# Engineering an antibody Fv against the toxin RelE

The target was the addiction module toxin RelE from the Parcubacteria group.

Target sequence: MGAWEIEFSPKAEYELSKLDPATRRRIIDKLDWFLDNFEFVNHESLKGEYGEFCKFRVGKMRIFYRIDYVINKIKIEYLDPRDKAYR

Starting Fv, with heavy (HC) and light (LC) chains each numbered sequentially: VH: QVQLVQSGAEVKKPGSSVKVSCKASGGNDDFFRISWVRQAPGQGLEYLGWIMIVFTFAKYNEKFKGRVTITADKSTSTAYMELSSLRSEDTAVYYCARQRPFFLVSDNDERYWGQGTMVTVSS VL: DVVMTQSPLSLPVTLGQPASISCRSSQSFSGKLTKGFLYWFQQRPGQSPRRLIYKASKRDSGVPDRFSGSGSGTDFTLKISRVEAEDVGVYYCMQSWGEPETFGQGTKLEIK

Co-folded model of the target and the binder:
Amino acid sequence: MGAWEIEFSPKAEYELSKLDPATRRRIIDKLDWFLDNFEFVNHESLKGEYGEFCKFRVGKMRIFYRIDYVINKIKIEYLDPRDKAYR
Amino acid sequence: QVQLVQSGAEVKKPGSSVKVSCKASGGNDDFFRISWVRQAPGQGLEYLGWIMIVFTFAKYNEKFKGRVTITADKSTSTAYMELSSLRSEDTAVYYCARQRPFFLVSDNDERYWGQGTMVTVSS
Amino acid sequence: DVVMTQSPLSLPVTLGQPASISCRSSQSFSGKLTKGFLYWFQQRPGQSPRRLIYKASKRDSGVPDRFSGSGSGTDFTLKISRVEAEDVGVYYCMQSWGEPETFGQGTKLEIK
């Protein structure tokens, strides 16, 4: 109903900055799609103590977010690039 | 109120190096970039690169890779840009500017530029 | 590199008349997030650049409402509804979507 907006944490912004331009573009394009289709997406919650977080994937990258339904904001908390997560 | 103060003008010989400082003061958080942009006389603006001081993480315009080094001192909120192997074409005013990274740009006022540092490269 | 092409490069305008500056990018910024990488700057004679517009269309604080930005995809426009003497200077579009960040060539606005 209302417009959804994305907000990035400083950690998420830092992880995006480290990515090569092509990978970052794919993630941002997917997030633009995600905004347009937010109400139709089945949001996959994490298990256990992190149940307030949801995740989705872009290629090998996992993106972790929270949903604030009061202010219609999707809060991107961090990205987990597979190669950088092992470092 | 954010303020960016740059080091003074420099006259350099070809082949030497220059290091320009940019001290940021004011503001209430450290999560920003210091970007470096230059302007040759009568020409447009050209990005050199940027640094996120809080993470000590820098990115460079590949055009200048190997000649430009951007560093920071977190304790003094000062960024540095060093350009080596100077040529006459490097004669320009060098600016630092404060930016929010990518998607954190907001209604907040994040548009501060330093006063510029003239670097003249001549024999 | 993302190429930003401005038109016109020289823009003589009569005081009080509108002005329009075009910026075309070599890559598309059609989504809500991707338009966030489009900026407009003003550089008055002898001064450092000053940001006017961020996120393609949002004015910075202290920027007069006669300035407006618009556009999507590859085509973006800065408009000044009524040019004033203080508006003399060079205007640059800038993108931070691709690396490196790149500026347009600049548009020199002059009062004729």

Nothing was assayed: all structures and effects on binding were predicted by a model.

## Candidate 1

HC Phe55Tyr was paired with HC Phe102Leu. HC Phe55 had rested against target Tyr14, and HC Phe102 against target Glu13, Ser17 and Arg24. The predicted outcome was essentially unchanged affinity, so the starting design remained the template, the best design so far. The tyrosine kept the Tyr14 contact, while the leucine met target Leu16 instead, suggesting that the ring at HC 102 was dispensable.

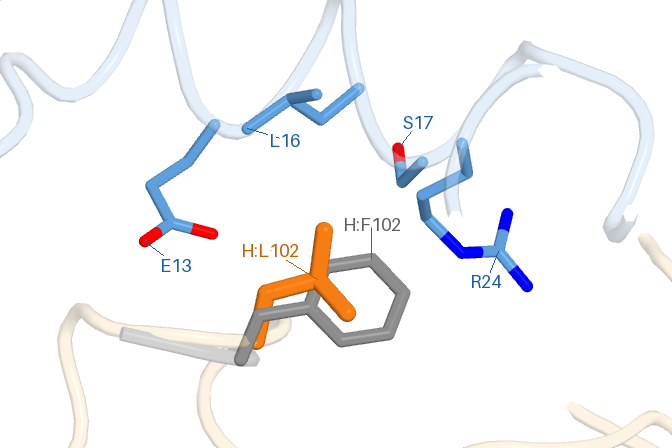
HC Phe102Leu, with the old side chain gray, the new one orange, and target Glu13, Leu16, Ser17 and Arg24 blue. In every panel, a dashed line is a polar contact in that particular model; only those that persist from model to model count as bonds in the text.

## Candidate 2

LC Gly31Ala added a methyl group where glycine had grazed target Asp32. In simulations, this variant was predicted to bind less favorably than the template. Alanine packed against Asp32, and LC Lys32 gained a salt bridge to target Asp36. These gains did not explain the loss; perhaps the loop needed glycine's backbone freedom.

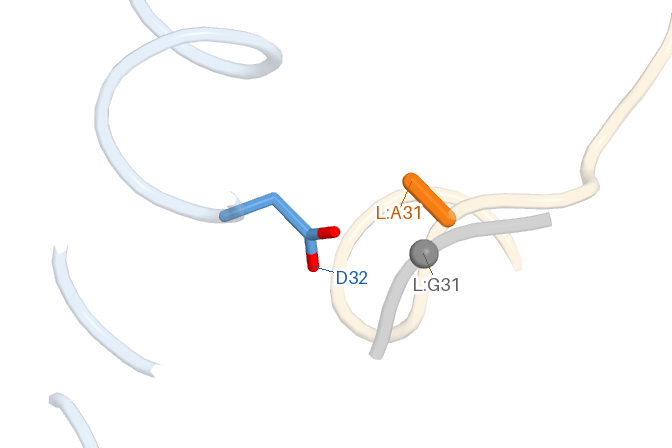
LC Gly31Ala beside target Asp32.

## Candidate 3

LC Gly31Met, beside target Asp32, accompanied HC Phe103Ser. The phenylalanine had contacted target Phe8 and Ile28, its backbone hydrogen-bonding to Glu13. The pair was predicted to reduce affinity. Serine only brushed Glu13, while methionine lay against target Asp29 and Asp32. Losing either the hydrophobic packing or the glycine could have been responsible.

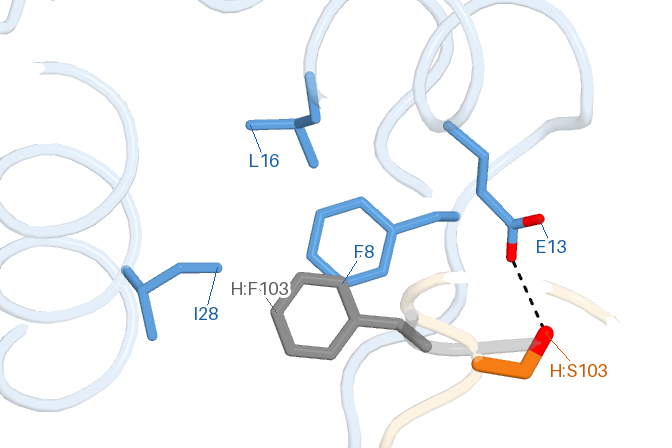
HC Phe103Ser with target Phe8, Glu13, Leu16 and Ile28.

## Candidate 4

HC Phe55Tyr, at target Tyr14, returned with LC Thr34Ser, whose threonine had skimmed target Ile28, Asp29 and Asp32. Predicted binding improved, and both changes entered the template. Their own contacts altered little, but LC Phe37 now reached target Ile28. The smaller serine may have let the loop settle, although neither change was tested alone.

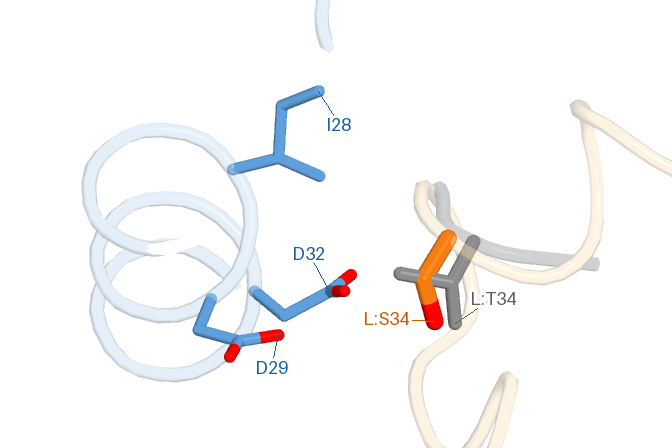
LC Thr34Ser near target Ile28, Asp29 and Asp32.

## Candidate 5

HC Phe31Asn and HC Pro101Ser replaced residues touching target Pro10 and Glu13, respectively. Computed affinity was about unaltered, and the template stayed. Asparagine still met Pro10, while serine scarcely reached Glu13. Contacts gained and lost nearby may have balanced.

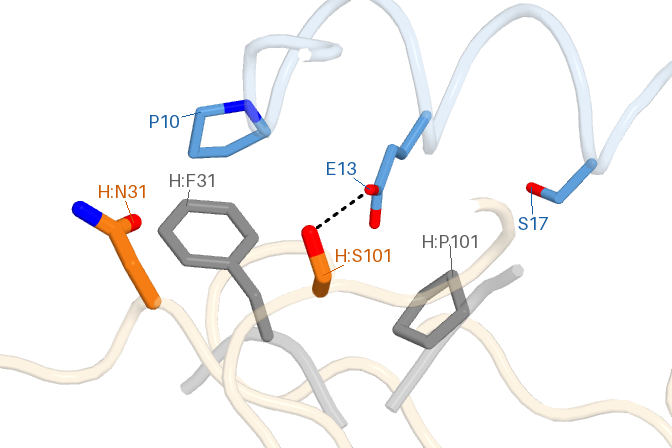
HC Phe31Asn and Pro101Ser with target Pro10, Glu13 and Ser17.

## Candidate 6

HC Pro101Lys put a positive charge where proline had met target Glu13. It seemed inconsequential for modelled binding and was not kept. Lysine formed a salt bridge with target Glu7 and a hydrogen bond to the Phe8 backbone. Hydrogen bonds to target Ser17 and Leu19 disappeared elsewhere, possibly cancelling the benefit.

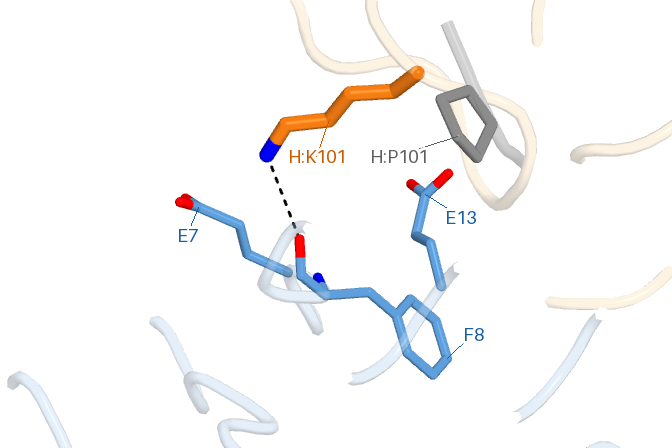
HC Pro101Lys near target Glu7, Phe8 and Glu13, with the old binder overlaid on the new pose.

## Candidate 7

HC Phe103Leu was combined with LC Glu99Leu. The phenylalanine had contacted target Phe8, Glu13, Leu16 and Ile28; the glutamate had touched target Pro21 and formed a salt bridge with Arg24. The predicted outcome was a loss of affinity. HC Leu103 retained only Phe8, and the salt bridge vanished. Either loss could have mattered.

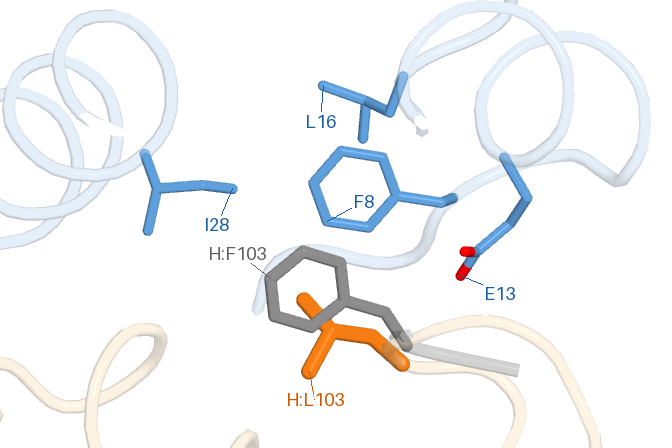
HC Phe103Leu with target Phe8, Glu13, Leu16 and Ile28.

## Candidate 8

HC Phe103Leu was tried again, now with HC Phe102Pro, which removed a ring lying against target Leu16, Ser17 and Arg24. In simulations of the complex, the variant was predicted to bind more favorably, and it became the template.

Proline made no stable target contact, but leucine kept all four packing partners of its predecessor. HC Leu104 and LC Leu33 reached target Phe8, and HC Arg33 formed a salt bridge with target Glu13. Proline may have shaped the loop to suit the leucine, though its contribution was not isolated.

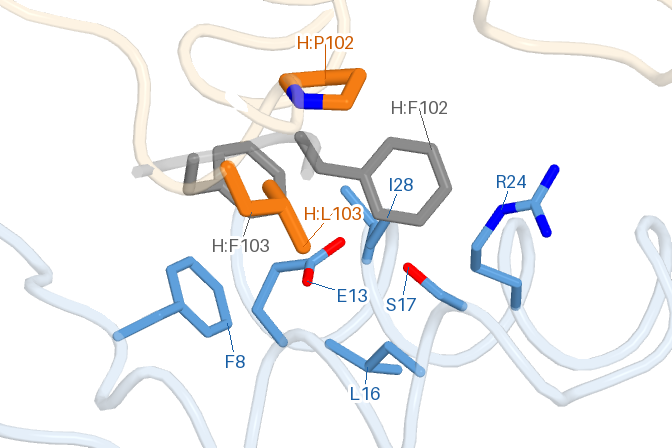
HC Phe102Pro and Phe103Leu with target Phe8, Glu13, Leu16, Ser17, Arg24 and Ile28.

## Candidate 9

LC Trp97Leu shrank a side chain that had contacted target Arg25, Ile28 and Asp29. It was predicted to enhance affinity and was carried forward. Leucine kept the Arg25 and Ile28 contacts and a backbone hydrogen bond to target Arg24. LC Gln27 and Ser28 gained hydrogen bonds to Arg25, and LC Lys32 to the target Trp4 backbone. Less bulk probably let this neighboring loop approach.

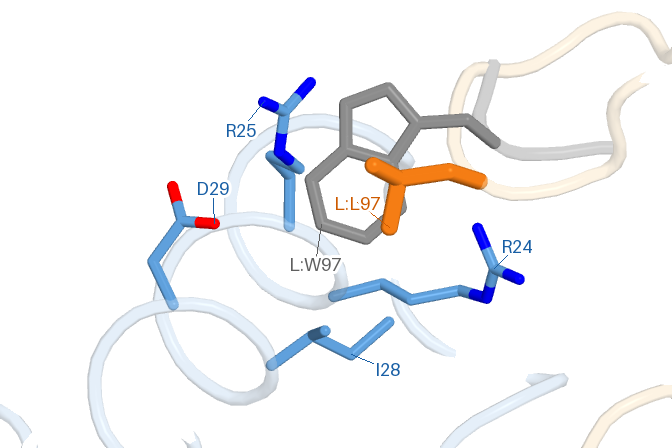
LC Trp97Leu with target Arg24, Arg25, Ile28 and Asp29.

## Candidate 10

HC Pro101Lys was repeated in the new template, where proline still touched target Glu13. Predicted binding worsened. Lysine now found no lasting partner, and HC Phe31 and Leu104 lost target Pro10. The effect of this change apparently depended on its surroundings.

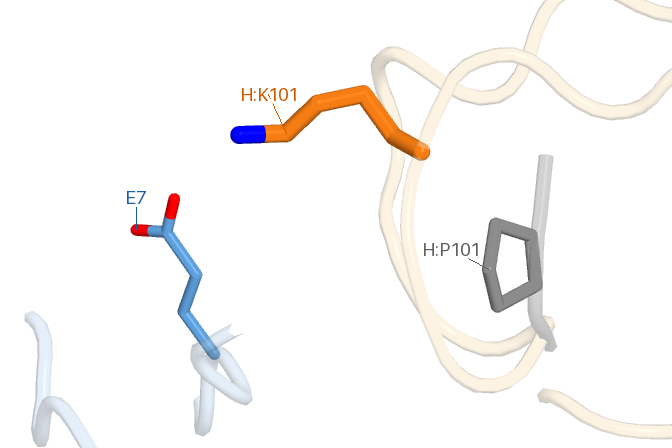
HC Pro101Lys and target Glu7, with the old binder overlaid on the new pose.

## Candidate 11

HC Phe57Tyr accompanied HC Leu104Gln. The phenylalanine had contacted target Tyr14 and Lys18, and the leucine target Phe8, Pro10 and Glu13. Computed affinity was compromised. Tyrosine preserved both contacts, whereas glutamine traded packing for a hydrogen bond to the Phe8 backbone, the likelier but unproven cause.

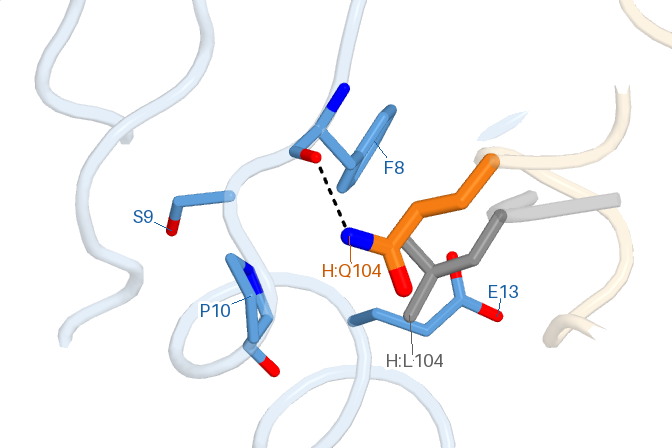
HC Leu104Gln with target Phe8, Ser9, Pro10 and Glu13.

## Candidate 12

HC Pro101Asn, at target Glu13, was joined by LC Leu97Tyr, at target Arg25 and Ile28. The pair appeared strongly unfavorable to modelled binding. Both residues kept their packing partners, and tyrosine hydrogen-bonded to target Asp29, but backbone bonds from the LC to target Arg24 and Arg25 were lost. Restoring a large ring may have undone the fit that leucine allowed, though asparagine could also have contributed.

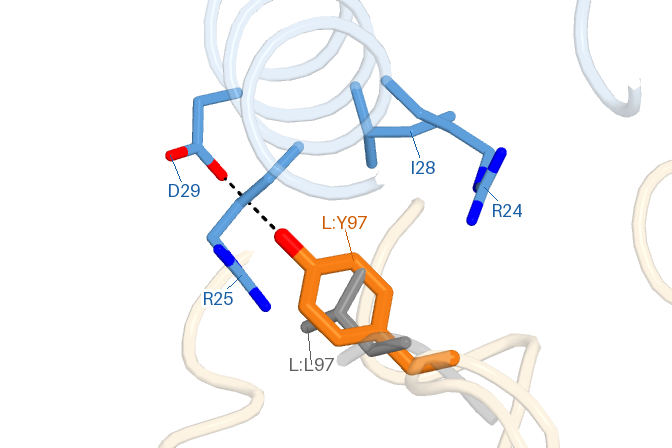
LC Leu97Tyr with target Arg24, Arg25, Ile28 and Asp29.

## Candidate 13

HC Phe57Leu, at target Tyr14 and Lys18, came with LC Ser28Gly, where the backbone had bonded to target Arg25. The prediction was no appreciable change in affinity, and neither was adopted. Leucine kept both contacts and added target Ser17. Glycine preserved the hydrogen bond, which required no side chain.

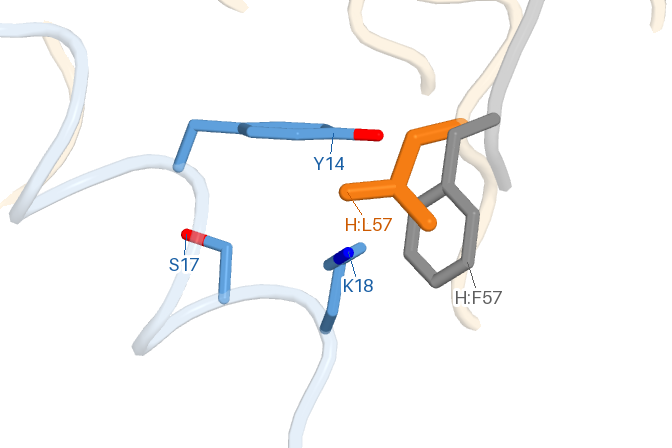
HC Phe57Leu with target Tyr14, Ser17 and Lys18.

## Candidate 14

HC Tyr55Lys and HC Phe57Met replaced two rings resting on target Tyr14. In simulations, the variant was predicted to bind about as favorably as the template, which was retained. Both flexible side chains kept the existing contacts, suggesting that this patch did not require aromatic partners.

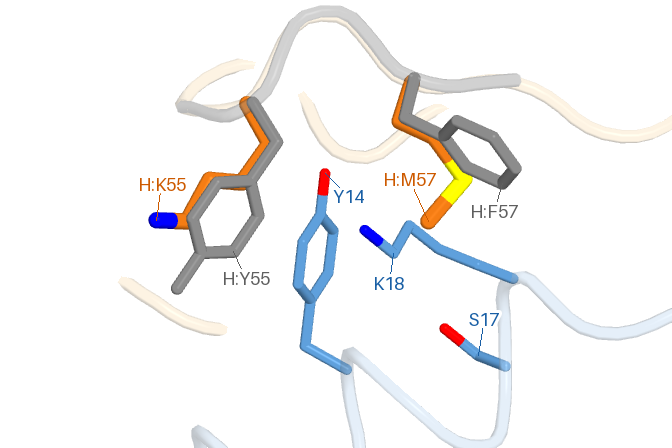
HC Tyr55Lys and Phe57Met with target Tyr14, Ser17 and Lys18.

## Candidate 15

LC Ser28Glu, at target Arg25, accompanied LC Lys32Glu, whose lysine had engaged target Trp4, Asp32 and Leu35. The pair was predicted to preserve affinity, leaving the template in place. The Trp4 and Leu35 contacts disappeared, but both backbones kept their hydrogen bonds. New bonds from LC Ser30 and Gly31 to target Asp29 and Asp32 may have compensated.

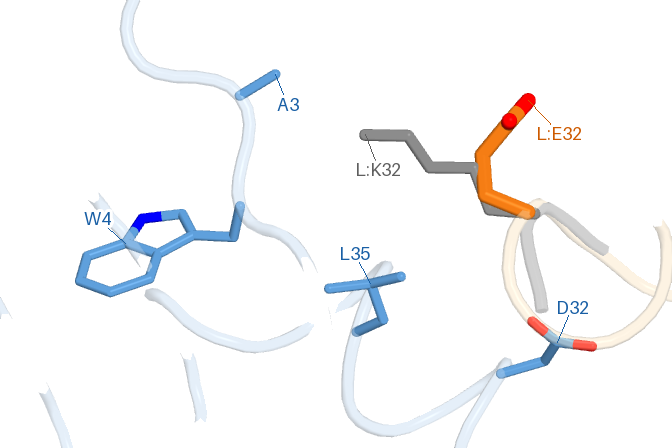
LC Lys32Glu with target Ala3, Trp4, Asp32 and Leu35.

## Candidate 16

HC Phe57Asp, at target Tyr14 and Lys18, was paired with LC Leu33Tyr, at target Phe8, Ile28 and Leu31. Predicted binding worsened sharply. Aspartate hydrogen-bonded to Tyr14 but lost Lys18; tyrosine gained target Ile6 and Leu35 but lost Ile28. The salt bridge from LC Glu99 to target Arg24 also broke. A short acid on a packing surface, excess bulk in a hydrophobic site, or both could have been responsible.

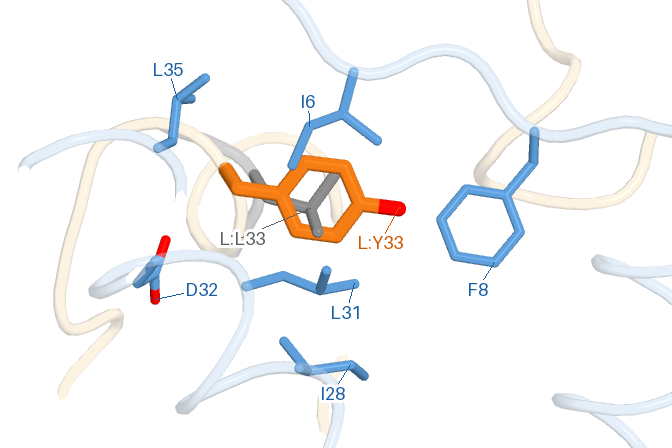
LC Leu33Tyr with target Ile6, Phe8, Ile28, Leu31, Asp32 and Leu35.

## Candidate 17

HC Leu104Val shortened a residue spanning target Phe8, Pro10 and Glu13. Computed affinity was reduced. Valine kept the latter two contacts but, like glutamine earlier, did not pack against Phe8. The position seemed to need both reach and hydrophobicity.

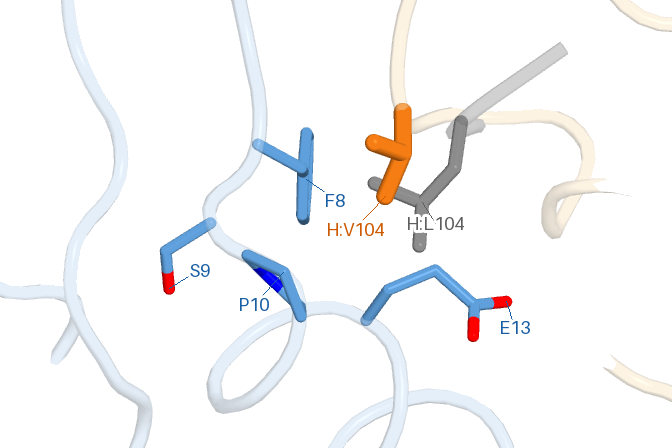
HC Leu104Val with target Phe8, Ser9, Pro10 and Glu13.

## Candidate 18

HC Leu103Asp, at target Phe8 and Glu13, was combined with LC Phe37Leu, at target Ile28. Together they seemed unfavorable to predicted binding. Aspartate kept Phe8 and formed a salt bridge with target Arg24, while the new leucine only grazed Ile28. The bridge probably could not repay the lost packing and the cost of placing a charge among hydrophobic residues.

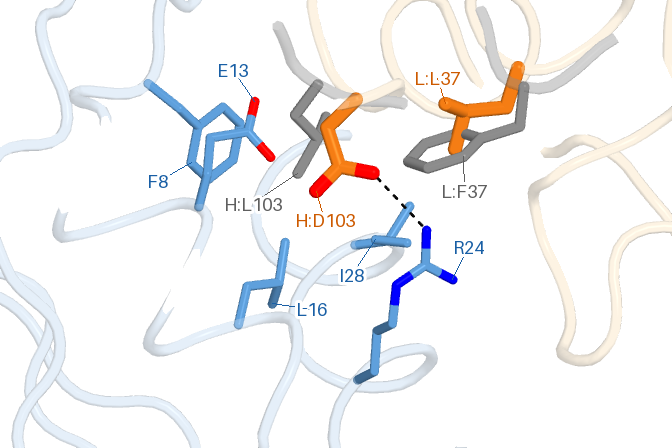
HC Leu103Asp and LC Phe37Leu with target Phe8, Glu13, Leu16, Arg24 and Ile28.

## The final design

Candidate 9 was the best overall, with much better predicted binding than the start and a confidently modelled interface. It carried HC Phe55Tyr, Phe102Pro and Phe103Leu, together with LC Thr34Ser and Trp97Leu.

Final sequence: VH: QVQLVQSGAEVKKPGSSVKVSCKASGGNDDFFRISWVRQAPGQGLEYLGWIMIVYTFAKYNEKFKGRVTITADKSTSTAYMELSSLRSEDTAVYYCARQRPPLLVSDNDERYWGQGTMVTVSS VL: DVVMTQSPLSLPVTLGQPASISCRSSQSFSGKLSKGFLYWFQQRPGQSPRRLIYKASKRDSGVPDRFSGSGSGTDFTLKISRVEAEDVGVYYCMQSLGEPETFGQGTKLEIK

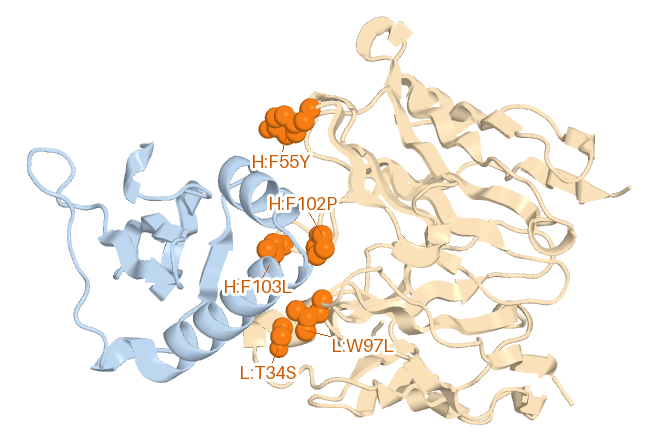
The final complex, with the target pale blue, the binder pale orange and side chains that differ from the start as orange spheres.

## What RelE wanted from a binder

The predictions favored leucines at HC 103, HC 104, LC 33 and LC 97, covering the hydrophobic surface around target Phe8 and Ile28 alongside LC Phe37. They also favored proline at HC 102, paired with HC Leu103, and glycine at LC 31. Around this core, HC Arg33 and LC Glu99 formed salt bridges with target Glu13 and Arg24, and the LC backbone bonded to target Arg24, Arg25 and Asp32. HC 55 and 57 tolerated varied side chains able to pack against target Tyr14.

The predictions disfavored enlarging LC 31, shortening HC 104 and, in the final template, lysine at HC 101. Paired changes also argued, less conclusively, against polar residues at HC 103 or 104, aspartate at HC 57, tyrosine at LC 33 or 97, and removing the charge at LC 99.